User: A histidine sits on a strand of my target site, in a sheet that also displays arginines and valines. The protein is a HicA family toxin from a type II toxin-antitoxin system of Enterobacterales.

Target: MKRQHKKTLEAIYRRPVTGTLEWRDFKALMIALGADVDDSAEGSRVAFTLQGQVRVYHRPHPETTMDKGAVNSTRVWLDSMGIKP

Starting minibinder: QQSPAAKAAAKAALLAKLLKKAKPKLLKYFDEMYREAKKKYGKNGWAYFIKPFDRLQQRVNQQVQRELQ

This is the structural model for those sequences.
Amino acid sequence: MKRQHKKTLEAIYRRPVTGTLEWRDFKALMIALGADVDDSAEGSRVAFTLQGQVRVYHRPHPETTMDKGAVNSTRVWLDSMGIKP
Amino acid sequence: QQSPAAKAAAKAALLAKLLKKAKPKLLKYFDEMYREAKKKYGKNGWAYFIKPFDRLQQRVNQQVQRELQ
């Protein structure tokens, strides 16, 4: 795993929940983990499919960082799949 | 025949399509809730509404897994 992807994964697991996680770093991490990305939906919806599960996110705009709710939900989701830093 | 990687990618694409088809009105409703939550409560306002959204997605994933087995 590349150094940047490891840092992003570590950031997802930080306590308290980070408010500074960049969407582009999260998306790059998902792709590196083998996720299929579907960003063709209108508006802000982006769907990631990873290990046979799909999860829908809302792309931040105009901000560039993920909301804390989505970060916390991501930690729970990755943990349920055994993906840990 | 298809490799394991190709089978996983096809399943992933099917799952994404089924999620979009299964609950299109609910997804639109949550899109609106996301926008309103940000407008009213700021960048992190979605945290107040994300649990029902996550539960919907969990149920859809479970249903799709049963249908694909």

How do they meet?

Reply: Two binder helices lie across the target's strands, around Arg45, Val54, Arg55, Val56 and His58, while the loop joining them reaches toward target Glu63. All structures and binding effects discussed here are computed, not measured. Each trial makes a replacement in the best binder so far, called the reference.

User: What does Lys43→Trp do in the binder's loop?

Reply: It is predicted to diminish binding. Lys43 hydrogen-bonds to target Thr65 and the backbones of Gly19 and Met66, and rests against Glu63. A bulky indole may be unable to copy these polar contacts, but the variant cannot be placed reliably.

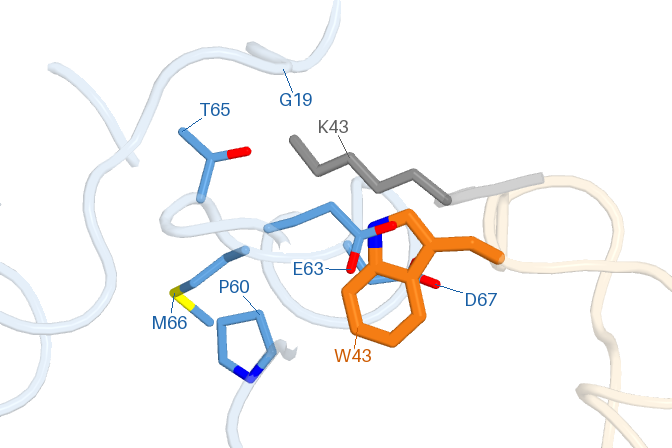
Lys43→Trp near target Gly19, Glu63, Thr65 and Met66, with the old side chain gray, the new one orange and target residues blue. In every panel, a dashed line is a polar contact in that particular model; only those that persist from model to model count as bonds in the text.

User: And Leu19→Phe, in the first helix?

Reply: This underperforms in silico. Leu19 lies against target Val54 and Val56. A rigid ring may fit there less well, though the variant's binding position is uncertain.

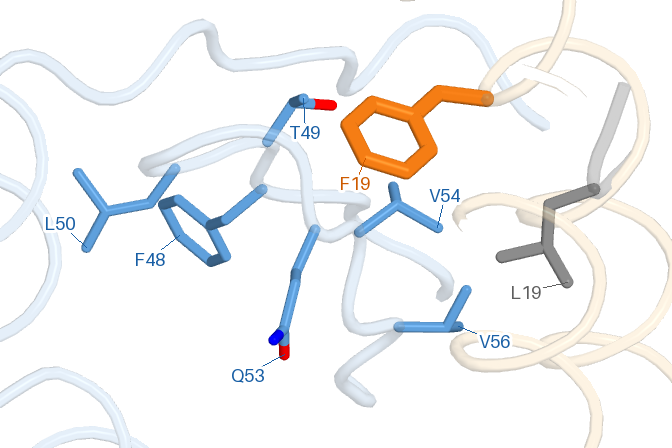
Leu19→Phe, overlaid on the reference pose, near target Val54 and Val56.

User: What about Ala16→Phe, a turn earlier?

Reply: It is predicted to be deleterious. Ala16 has no lasting target contact, and phenylalanine yields no dependable model of the complex, so crowding is only a guess.

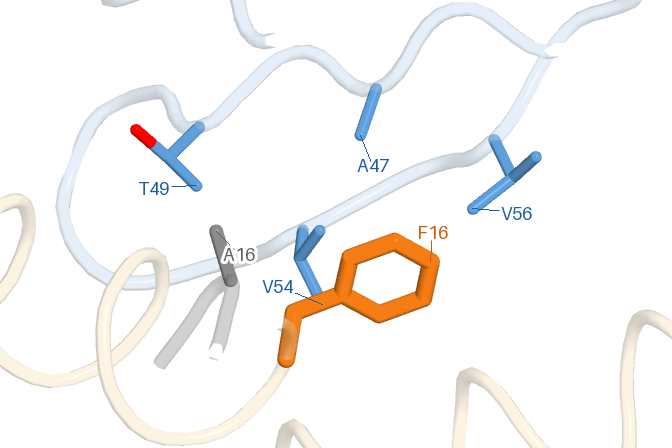
Ala16→Phe near target Ala47, Thr49, Val54 and Val56.

User: How does Asn44→Lys fare in the loop?

Reply: It is predicted to boost binding greatly and becomes the reference. Asn44 touches target Lys68 and hydrogen-bonds to its backbone, whereas Lys44 has no regular partner. The binder shifts: Leu19 trades target Val56 for Gly52 and Gln53, and Lys23 settles against target Asp38. Binder Lys20 loses its salt bridge to that aspartate, and Ala12 leaves target Thr49. Releasing the loop may let the helices seat better.

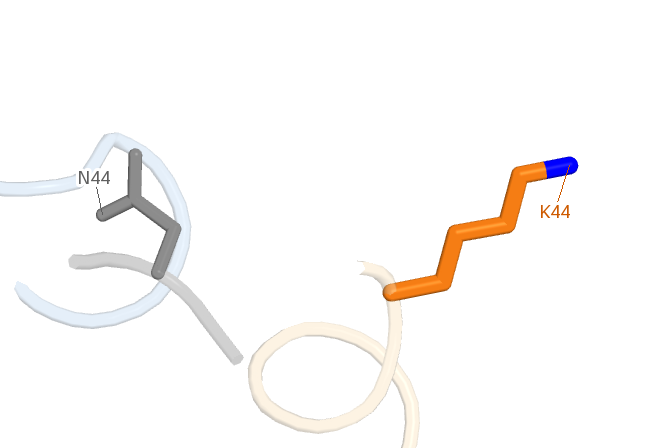
Asn44→Lys, with the old binder overlaid on the new pose and no target residue near enough to draw.

User: What happens with Trp46→Asn, in the second helix?

Reply: Predicted binding diminishes sharply. Trp46 lies against target His58 and Asp67, hydrogen-bonding to the latter, while asparagine only grazes Gly69. Binder Tyr34 gains contact with target His58, but apparently cannot make up for the broad indole.

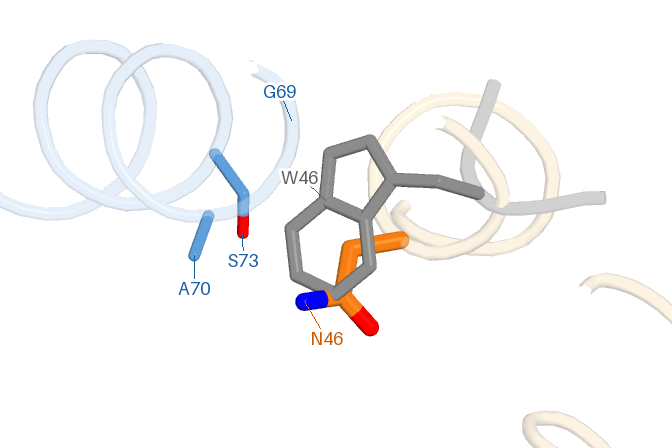
Trp46→Asn near target Gly69, Ala70 and Ser73, with the old binder overlaid on the new pose.

User: And Lys23→Val, in the first helix?

Reply: The replacement is predicted to be deleterious. Lys23 stretches along target Ala47 and Val54 and forms a salt bridge with Asp38. Valine hardly reaches them, suggesting that length and charge both help.

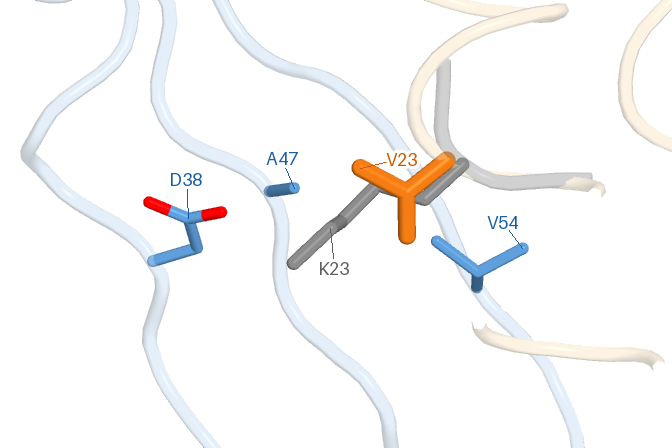
Lys23→Val beside target Asp38, Ala47 and Val54.

User: What about Leu26→Phe, a turn further along?

Reply: It underperforms badly in silico. Either side chain meets target Val54, but contacts rearrange elsewhere. Among the changes, binder Lys23 leaves that valine and Trp46 loses its hydrogen bond to target Asp67, while binder Phe30 and Tyr34 gain target Tyr57 and His58. The larger ring may disturb the surrounding fit.

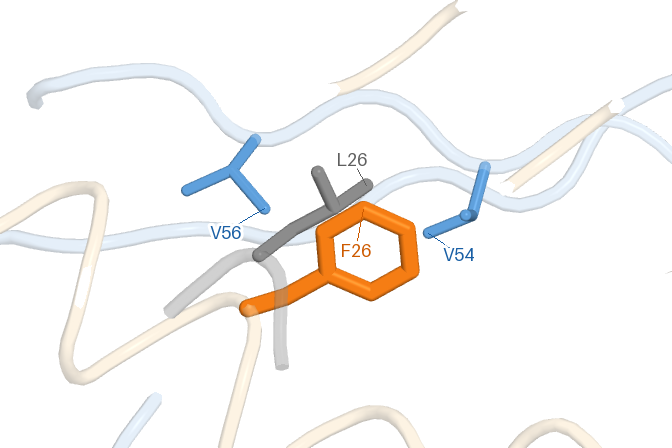
Leu26→Phe beside target Val54 and Val56.

User: How does Asn61→Tyr do in the second helix?

Reply: It is predicted to be strongly deleterious. Asn61 touches target Gln53 and hydrogen-bonds to the Val54 backbone. The tyrosine variant has no trustworthy placement, but a compact amide plausibly suits that strand better than a long aromatic group.

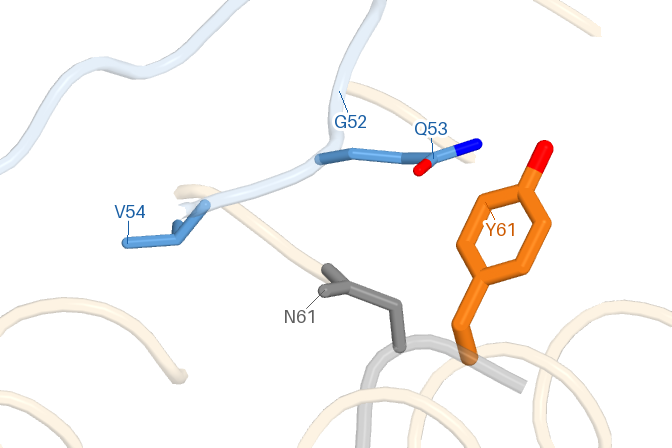
Asn61→Tyr near target Gly52, Gln53 and Val54.

User: And Asp54→Gln, on the same helix?

Reply: Binding is predicted to diminish. The aspartate's salt bridge with target Arg55 gives way to a hydrogen bond with Ser73, probably a poor exchange for paired charges.

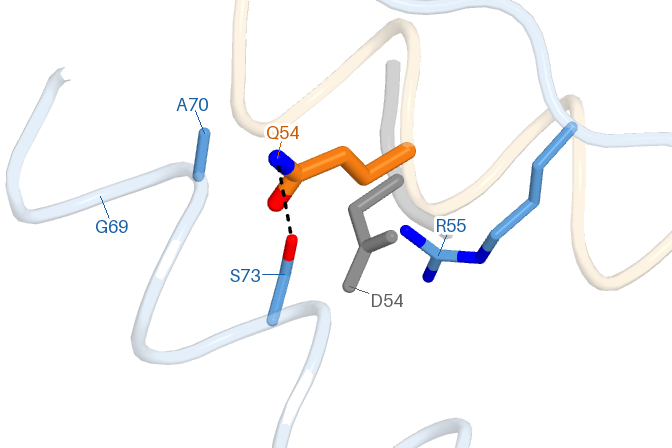
Asp54→Gln near target Arg55 and Ser73.

User: What does Leu15→Tyr do in the first helix?

Reply: It underperforms the reference in silico. Tyrosine keeps leucine's contact with target Gly52 and adds a hydrogen bond to its backbone, while binder Leu19 loses target Gln53. These contacts do not clearly explain the decline.

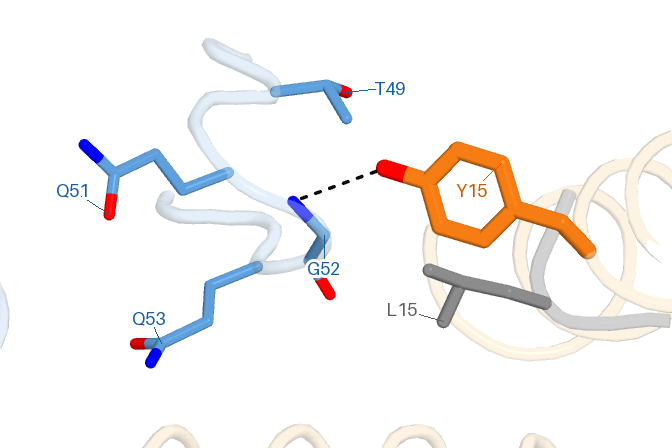
Leu15→Tyr near target Gly52 and Gln53.

User: What about Phe30→Leu, further down that helix?

Reply: This is predicted to diminish binding markedly. Phe30 spans target Arg45, Val56 and His58, whereas leucine reaches only Val56. The binder shifts, with Leu19 leaving target Gly52 and Gln53. Although new contacts form elsewhere, the ring's wide face seems needed to bridge the strands.

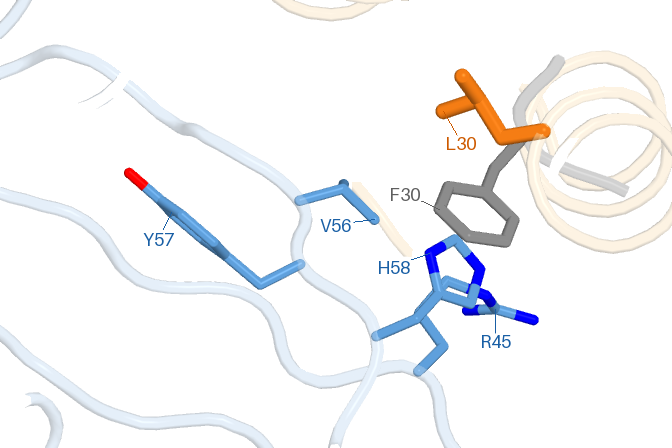
Phe30→Leu beside target Arg45, Val56, Tyr57 and His58.

User: How does Asp54→Asn compare with the reference?

Reply: It is predicted to be deleterious. Asparagine loses the salt bridge and only brushes target Arg55 and Ser73. Since its shape resembles aspartate's, the missing charge is the likely cause.

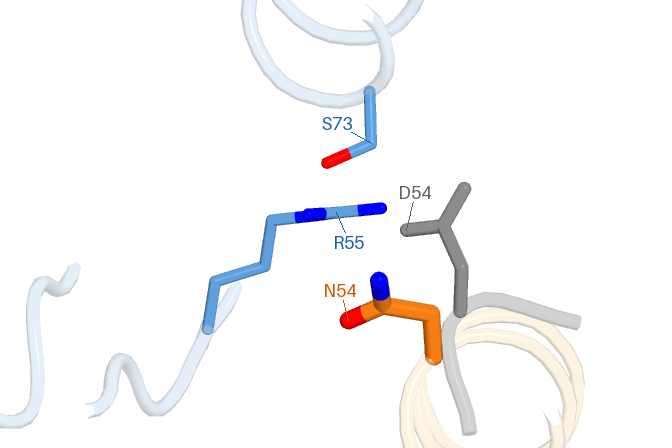
Asp54→Asn near target Arg55 and Ser73.

User: And Lys43→Pro, in the loop?

Reply: It is predicted to be beneficial, and joins Lys44 in the new reference. Unlike in the starting design, Lys43 by now has no persistent target contact, and proline has none either. Binder Tyr34 gains target His58, and binder Ile50 takes over from Trp46 against target Asp67. Proline restricts the backbone, so it may help by shaping the loop.

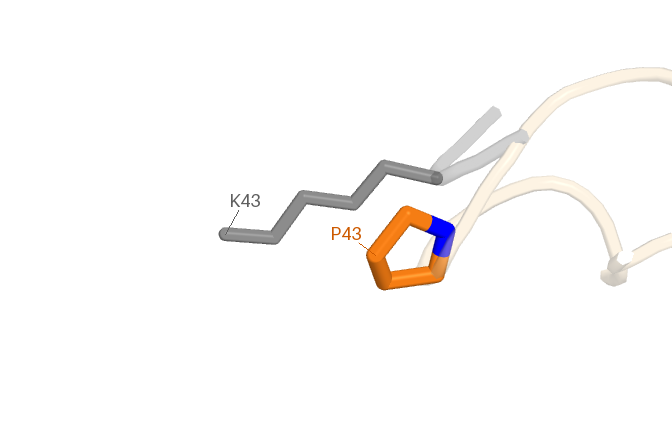
Lys43→Pro, with the old binder overlaid on the new pose and no target residue close enough to show.

User: What happens with Leu19→Tyr, in the first helix?

Reply: It underperforms by a wide margin in silico. Leu19 nestles against target Gly52 and Gln53, while tyrosine keeps no stable contact. Together with the phenylalanine trial, this suggests that aromatic rings fit poorly here.

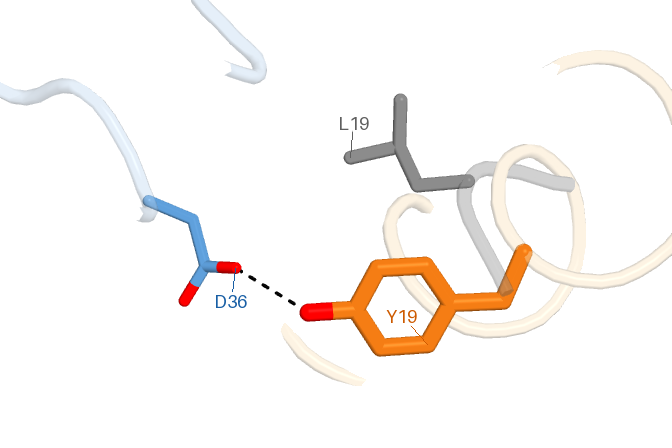
Leu19→Tyr near target Asp36, with the old binder overlaid on the new pose.

User: And Asp54→Lys?

Reply: Binding is predicted to diminish steeply. A hydrogen bond to target Ser73 replaces the Arg55 salt bridge, the binder moves, and its Ile50 leaves target Asp67 and Gly69. Repulsion from the arginine would explain why lysine costs more than either neutral amide.

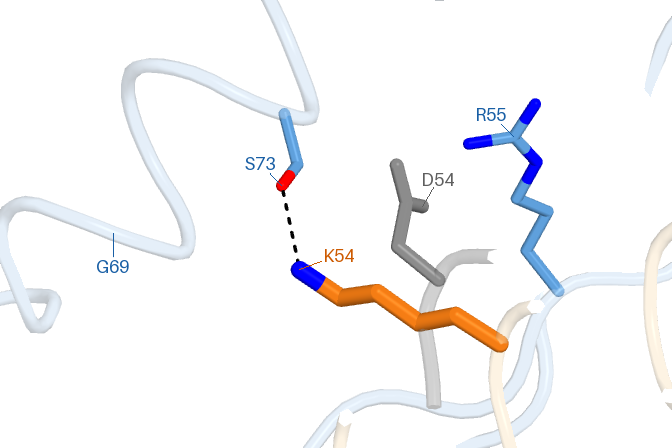
Asp54→Lys near target Arg55, Gly69 and Ser73.

User: What about Leu56→Ile, in the second helix?

Reply: It is predicted to be highly deleterious. Leu56 has no consistent target contact and the variant cannot be positioned with confidence, so contacts offer no explanation. Branching near the backbone might upset the binder's own helix packing.

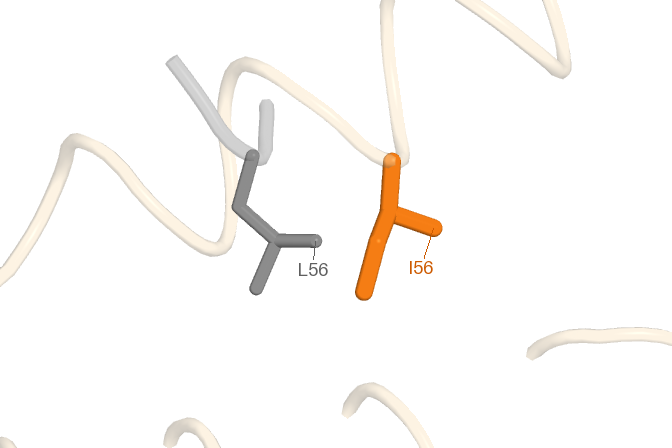
Leu56→Ile, overlaid on the reference pose, with no target residue near enough to draw.

User: How does Ile50→Val fare on that helix?

Reply: It is predicted to be roughly neutral, so the reference keeps isoleucine. The shorter valine retains target Gly69 but loses Asp67, and binder Asp31 packs less against target Arg45, apparently at little cost.

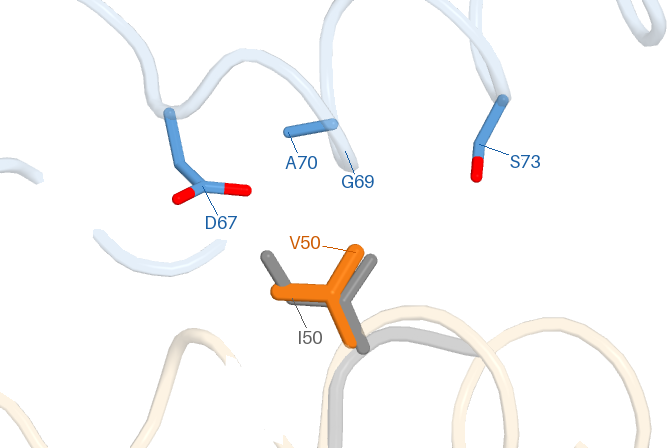
Ile50→Val near target Asp67, Gly69, Ala70 and Ser73.

User: Which design is best overall?

Reply: The one carrying Asn44→Lys and Lys43→Pro, which far outperforms the start in silico and has a confidently predicted interface.

Its sequence: QQSPAAKAAAKAALLAKLLKKAKPKLLKYFDEMYREAKKKYGPKGWAYFIKPFDRLQQRVNQQVQRELQ

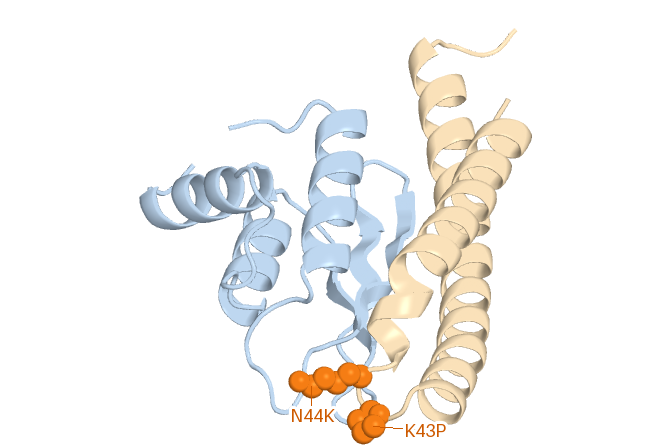
The whole final complex, with the target pale blue, the binder pale orange, and Lys43→Pro and Asn44→Lys as orange spheres.

User: So what does this target want from a binder?

Reply: The predictions favor broad aromatics at binder positions 30 and 46, around target His58, and leucines at 15, 19 and 26, along target Gly52 to Val54. They favor complementary charges, with binder Lys23 facing target Asp38 and binder Asp54 facing target Arg55, plus a small amide at 61 for the target's backbone. Binder position 50 accepts isoleucine or valine, and the loop does best with Pro43 and Lys44, though neither holds the target directly.

They disfavor aromatics at binder positions 15, 16, 19, 26 and 61, smaller side chains at 23, 30 and 46, isoleucine at 56, and removing or, especially, reversing the negative charge at 54.